# Side-chain changes in a helical minibinder against a Campylobacter concisus WG repeat-containing protein

The surface covered by the binder lay across strands and neighbouring loops of a WG repeat-containing protein from Campylobacter concisus. It combined aliphatic and aromatic side chains with charged groups and exposed backbone.

Target sequence: MLDEYKNELEISKEFDEVNDFSGGWARVKKDGKYYKVNTSGNIIFYYDENENLIEVLDKVIDRSNNTFFLSRLGDKFGLLDENFNVVVKNSIYGKFEVLQRINETTFLIKIAERDIFVDSEGNFR

Starting binder, 69 residues: QSQFEEDEEEFAEALAEIIANFQAKKALAKAGGEDVEESYDEFNKEINVKLPQAAEALRRRRRRRRRRQ

Here is the predicted structure of the unmutated complex.
């Protein structure tokens, strides 16, 4: 209860709109985009431009200390940057780790215990 | 050991083999002086077919187990 109140206050400072919590989450808005946040203030869902509800999963940090979030749409995984911009489409059938962002469109990832390059469209290289 | 964990291992093994085959084909193309870009296109078309089929098969096995329980 007290933790939820403190988290609500912290969430209010980070978002333009914060609705009441119900069922362990609240709808919030920042910079014209809508999200669902949990009581710890972590974003757990993102609404894409087509109103698909994309699950926000683990926060991951690459070898250069860049922050990303693993995302999921059904069985397909993708990647968000620290500002929740899509940097790899939700098109990869398998949970992966980010080892290193190589450039704006290419990532070295580890998937199924193998290191491989993937581009922003989710194509392996 | 749960049945769910067994299904994930089979899926992970299939995915790893598909990726390993791609990496081997890429290495052969480089050694033979071939155009690697066409190899990427062919692989990504093939994997976009094989991986959804494997994922659907895993989902069907999971659904059958839930109904039985």
């Amino acid at each position: 209860m007290l933790d939820e109140y403190k988290n609500e206050l912290e969430i209010s400072k980070e978002f333009d709109e914060v609705n009441d919590f119900s069922g362990g989450w609240a709808r919030v808005k920042k910079d014209g985009k809508y999200y669902k946040v949990n009581t710890s203030g972590n974003i757990i869902f993102y609404y894409d431009e087509n109103e698909n509800l994309i699950e926000v999963l683990d926060k991951v940090i690459d070898r250069s200390n860049n922050t990303f979030f693993l995302s999921r749409l059904g069985d397909k995984f993708g990647l968000l940057d620290e500002n929740f911009n899509v940097v790899v489409k939700n098109s990869i059938y398998g949970k992966f780790e980010v080892l290193q962002r190589i450039n704006e469109t290419t990532f070295l990832i580890k998937i199924a215990e193998r290191d491989i390059f993937v581009d922003s469209e989710g194509n392996f290289r | 050991q749960s049945q769910f964990e067994e299904d994930e291992e089979e899926f992970a093994e299939a995915l790893a083999e598909i990726i390993a085959n791609f990496q081997a084909k890429k290495a052969l193309a480089k050694a033979g002086g071939e155009d690697v870009e066409e190899s990427y296109d062919e692989f990504n078309k093939e994997i976009n077919v094989k991986l959804p089929q494997a994922a659907e098969a895993l989902r069907r096995r999971r659904r059958r187990r839930r109904r039985r329980q």

All structures and outcomes described here were computed, and none rests on a measured affinity. A script chose the changes, and each variant was compared with the best design up to that point, called the template.

## 1. A12Y/A16G

A12Y/A16G came out ahead of the starting design in the prediction and became the template. The starting binder could not be placed reliably, whereas this variant docked through its first helix. Y12 lay against target G94 and A112 and hydrogen-bonded to the backbone of target K95, while the G16 backbone bonded to target R114. Either change, or both, could have settled the pose.

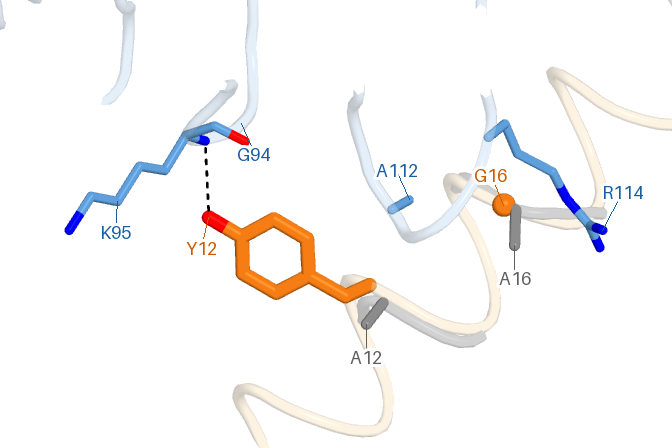
A12Y/A16G beside target G94, K95, A112 and R114, with old side chains in gray, new ones in orange and target residues in blue. Here and below, any dashes link polar atoms that lie close in one sampled model; a bond that most other predictions lack is treated as absent in the text.

## 2. Y12I/A20I/F22I/Q23I

Y12I/A20I/F22I/Q23I ranked far worse, and no dependable complex emerged. Isoleucine could not supply the side-chain hydrogen bonds that Y12 and Q23 had made to the target backbone at K95 and D115. The F22 ring, previously against target I116 and R125, was also removed, leaving several possible causes.

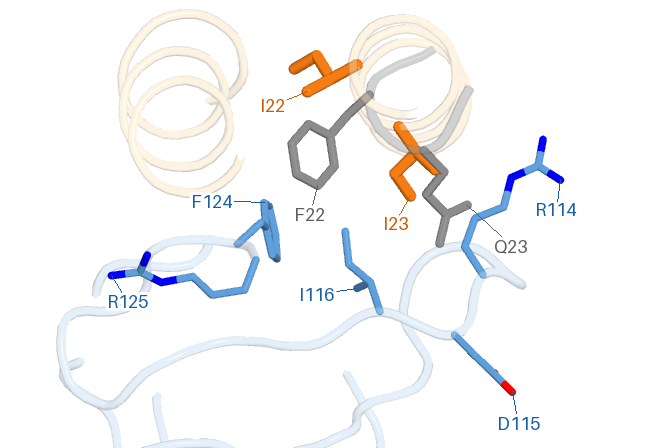
F22I/Q23I laid onto the template's pose, near target D115, I116, F124 and R125.

## 3. G16F/A20E/I47L/A57E

G16F/A20E/I47L/A57E gave a predicted loss, with the binder's placement uncertain. In the template, G16 and A20 faced target R114, I47 met target F124, and A57 had no lasting partner. A phenyl ring at position 16 may have crowded a close backbone approach, although that change was not isolated.

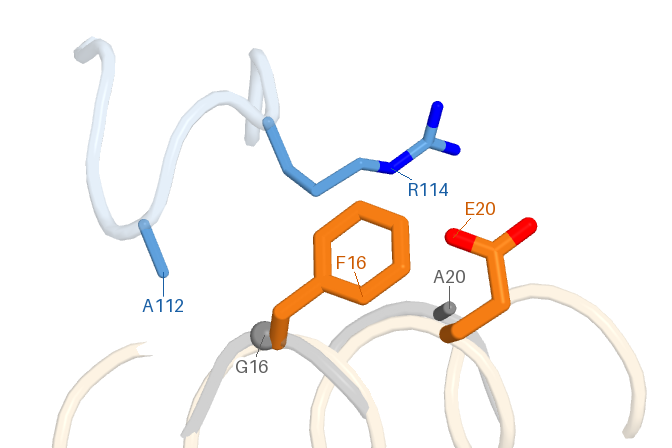
G16F/A20E with target A112 and R114.

## 4. Y12L/G16Q

Y12L/G16Q was predicted to diminish binding. With both earlier changes replaced, docking was again unresolved. Leucine lacked the hydroxyl that had reached the backbone of target K95, and glutamine may have needed more room than target R114 allowed.

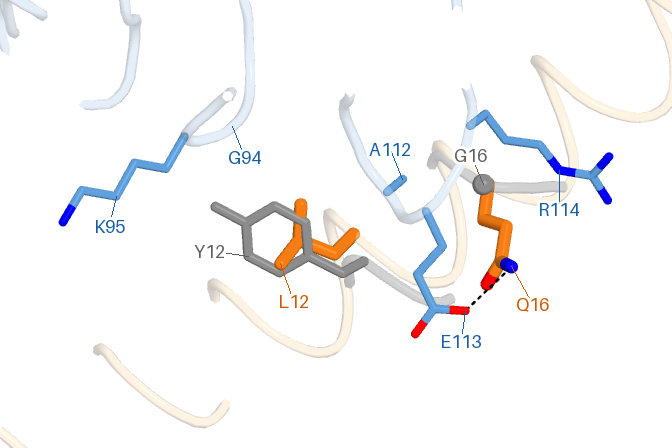
Y12L/G16Q near target G94, K95, A112 and R114.

## 5. G16P/L51F

G16P/L51F fell far behind in the prediction and yielded no trustworthy pose. Proline lacks an amide hydrogen and probably distorted the first helix where it met target R114. The larger side chain at position 51 might also have disturbed the second helix's contact with target Y93.

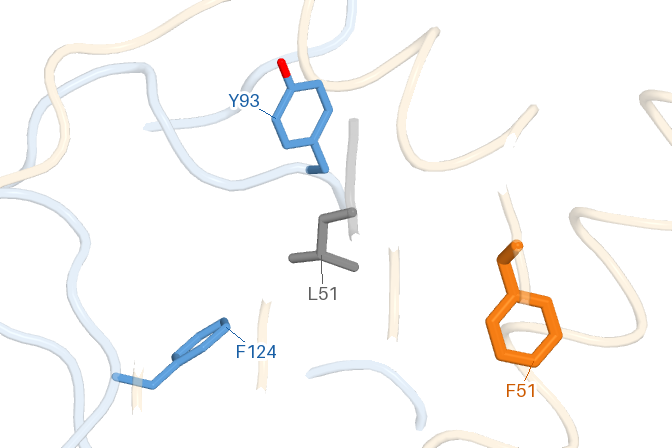
L51F superimposed on the template's pose, with target Y93 and F124.

## 6. L51S/P52A

L51S/P52A produced a large predicted gain and was carried forward. Both positions touched target Y93 before and after. The new contacts arose on the first helix, where I19 reached target I111 and F124, and F22 also met F124. Removing proline may have regularized the second helix, or the smaller serine may have let the binder sit closer.

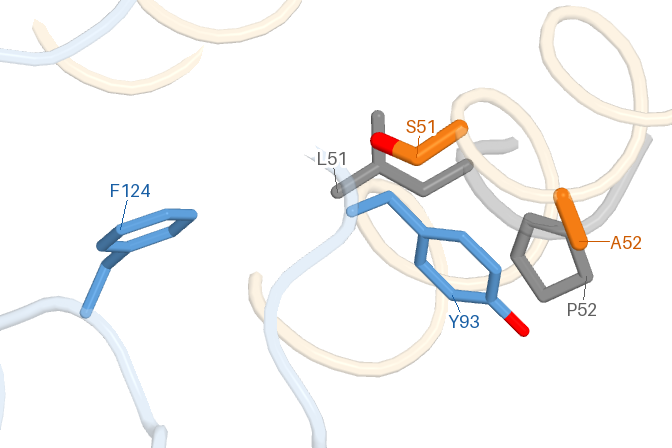
L51S/P52A beside target Y93 and F124.

## 7. A20D/R64E

A20D/R64E left the ranking essentially unchanged and was not adopted. D20 replaced alanine's simple contact with target R114 by a salt bridge, and Q23 reached target I116. However, G16 lost its hydrogen bond to R114 and I19 parted from target F124, so the effects may have cancelled. Position 64 remained outside the interface.

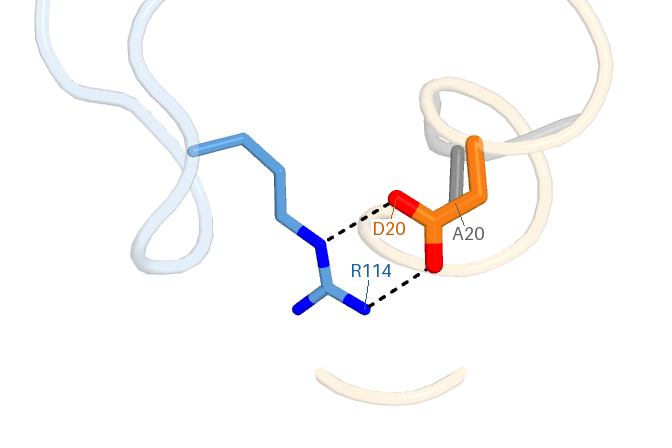
A20D with target R114.

## 8. A20L/A52I

A20L/A52I ranked worse than the template. The larger side chains kept their respective target partners, R114 and Y93, but the packing around them shifted. I19 exchanged target I111 and F124 for I116, F22 lost target I116, and F43 gained target F124. The added bulk may have nudged the helices into a poorer fit.

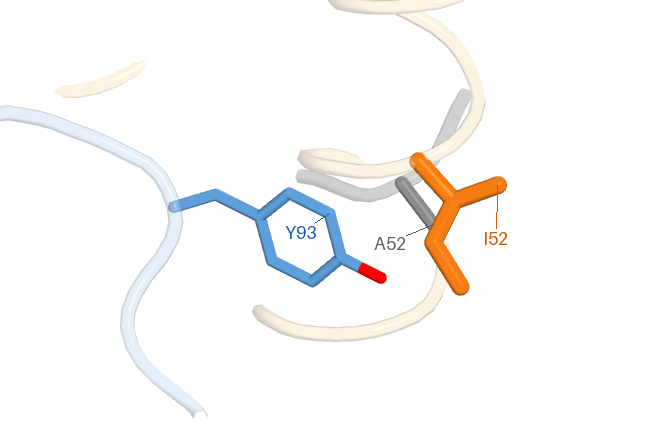
A52I next to target Y93.

## 9. Y40S/R59K

A predicted loss followed Y40S/R59K. Y40 had rested against target R125, which serine only grazed. K59 kept the salt bridge to target D75 but lacked arginine's additional packing there. N44 gained contact with target F124 as I19 lost it. Reduced coverage of the two charged target residues was a plausible cause.

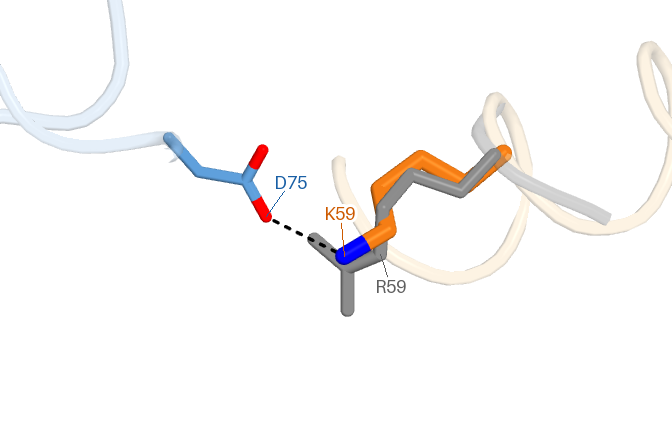
R59K with target D75.

## 10. F11E/L15Y

F11E/L15Y was predicted to diminish binding sharply, and the binder had no well-defined position. F11 had covered target Y93, and L15 had fitted against target I111 and A112. A carboxylate and a bulky phenol probably suited this largely nonpolar patch poorly, though their effects were not separated.

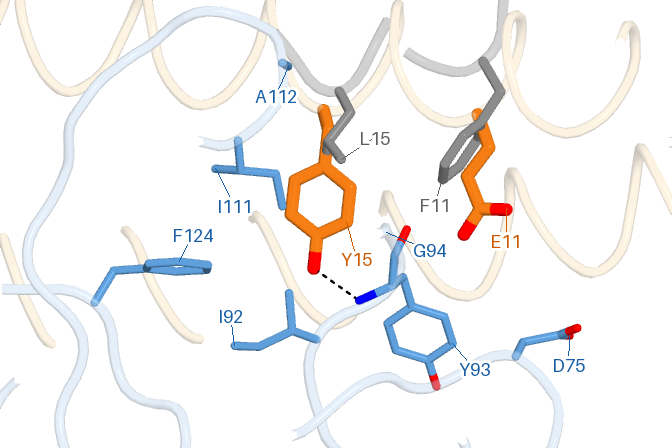
F11E/L15Y near target Y93, G94, I111 and A112.

## 11. I47F/R59N

I47F/R59N came out behind in the prediction. F47 retained the contact with target F124, which N44 now also leaned against. At target D75, arginine's salt bridge and packing gave way to a hydrogen bond from the shorter, neutral N59. Loss of the charge pair may have contributed.

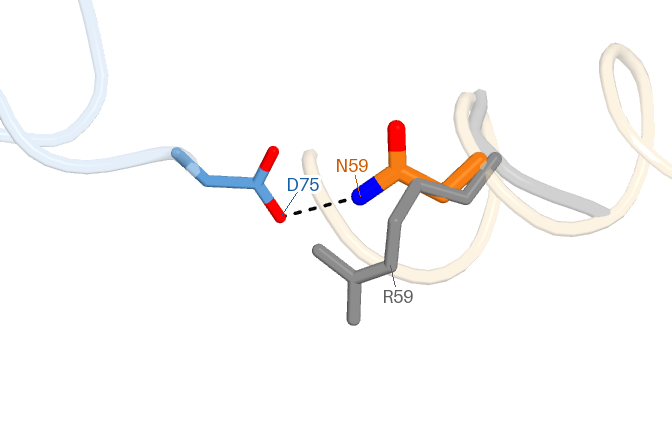
R59N beside target D75.

## 12. Y40F/V49A

Y40F/V49A ranked worse. F40 still lay against target R125, position 49 had no persistent target contact in either form, and I19 lost target F124. These contacts did not clearly explain the result or show which change mattered.

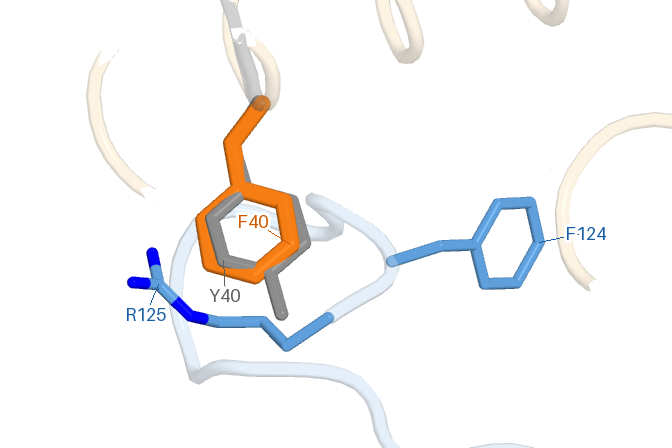
Y40F with target F124 and R125.

## 13. I19Y/A20R/A52I/R59I

I19Y/A20R/A52I/R59I brought a large predicted loss, without a reliable docking arrangement. Tyrosine may have overfilled the space I19 occupied among target I111, R114 and F124, while R20 would have faced the like charge of R114. The variant also added bulk near target Y93 and removed the cationic partner of target D75.

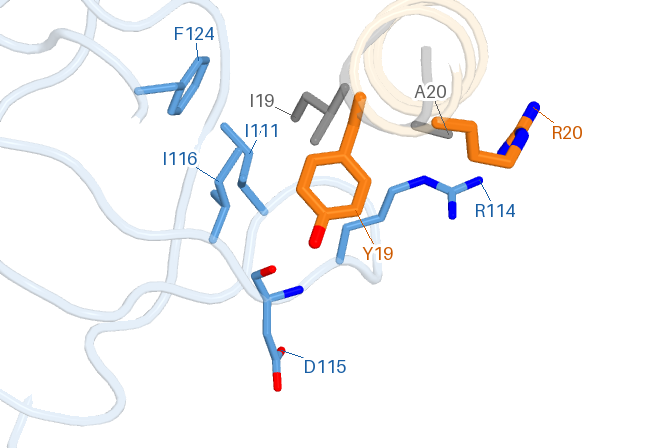
I19Y/A20R overlaid on the template's pose, near target I111, R114, I116 and F124.

## 14. Y12D/Y40D

Y12D/Y40D ranked far worse, although the binder still docked. D12 merely brushed target A112, losing tyrosine's contact with G94 and its bond to the K95 backbone. D40 only skimmed target F124 and R125, and I19 lost F124. New contacts, including a salt bridge from binder D41 to target R125, apparently could not compensate for the missing rings.

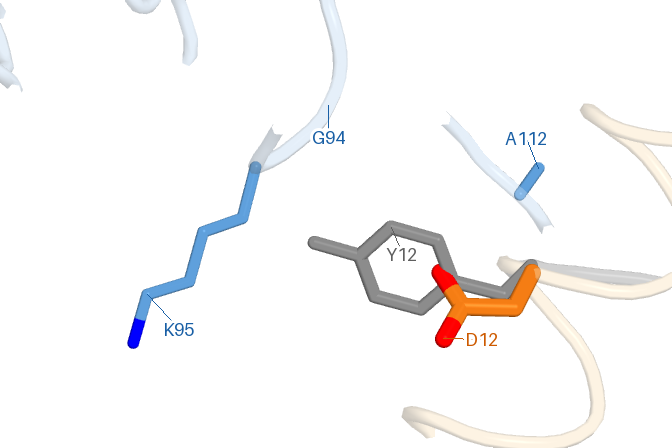
Y12D beside target G94, K95 and A112.

## 15. N44W/A52S

The prediction put N44W/A52S far behind, with no settled binding mode. N44 had nestled against target N123 and hydrogen-bonded to the backbone of target F124, a role for which tryptophan was probably too large. S52 also introduced polarity where alanine had met target Y93.

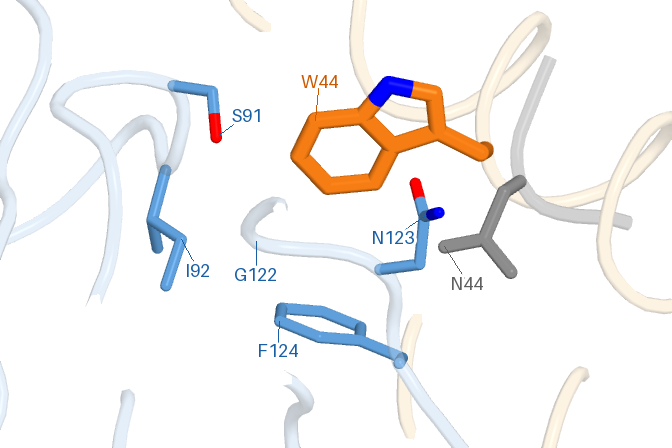
N44W near target S91, N123 and F124.

## 16. L15I/A20D/K30R/R61K

L15I/A20D/K30R/R61K was predicted to boost binding and was retained. I15 kept leucine's contacts with target I111 and A112, D20 formed a salt bridge with target R114, and positions 30 and 61 stayed off the interface. The hydrogen bonds from G16 to target R114 and from Q23 to the target D115 backbone disappeared, as did I19's contact with target I111. Because A20D had also appeared in a variant with an unchanged ranking, the gain could not be assigned to the salt bridge alone.

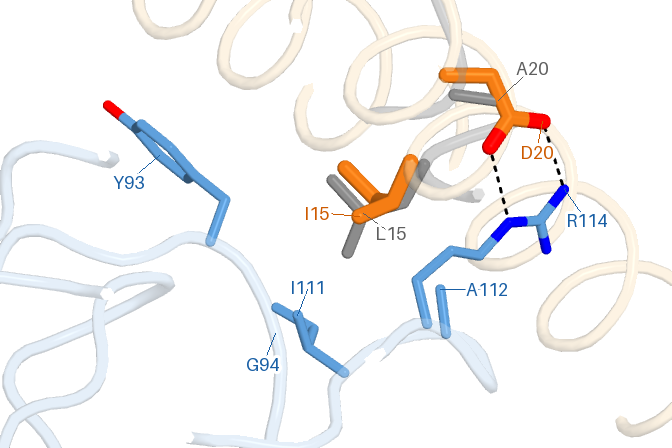
L15I/A20D with target I111, A112 and R114.

## The final design and what the predictions favored

Variant 16 was the best overall and ranked far better than the start. It carried A12Y/L15I/A16G/A20D/K30R/L51S/P52A/R61K, and its interface was modelled with confidence.

Final sequence: QSQFEEDEEEFYEAIGEIIDNFQAKKALARAGGEDVEESYDEFNKEINVKSAQAAEALRRKRRRRRRRQ

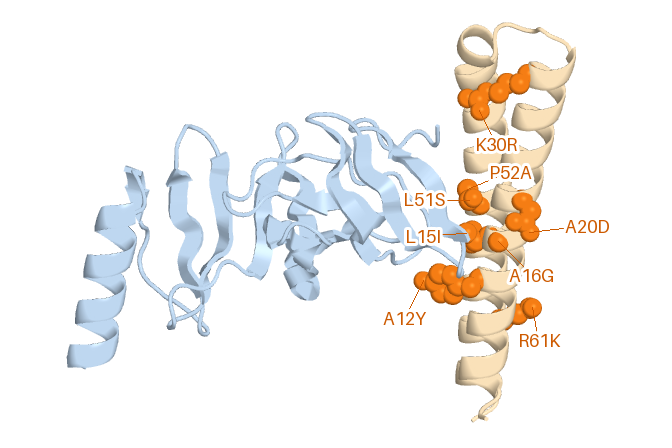
The whole final complex, with the target in pale blue, the binder in pale orange and side chains that differ from the start as orange spheres.

Every variant combined changes, so preferences at single positions remained inferences. On the first helix, the predictions favored tyrosine at 12, whose ring and hydroxyl engaged the target's G94–K95 loop, and glycine at 16, perhaps for its small size, since its hydrogen bond proved dispensable. The nonpolar centre was served by aromatic F11 on target Y93, aliphatic residues at 15 and 19 across target I111, A112 and F124, and F22 over target I116, F124 and R125. Alanine or aspartate suited position 20, opposite target R114.

On the second helix, the favored design had small S51 and A52, together with A55, beside target Y93. I47 met target F124, and the compact amide of N44 bonded to that residue's backbone. Arginine at 59 paired with target D75, while Y40 joined the unvaried K26 and E37 around target R125.

The predictions disfavored variants with larger residues or proline at 16, bulky rings at 15, 19 or 44, isoleucine at 52, or replacements for Y12, Y40 or R59. Those that exchanged interface aromatics for acids fared especially poorly, even when a new salt bridge formed nearby.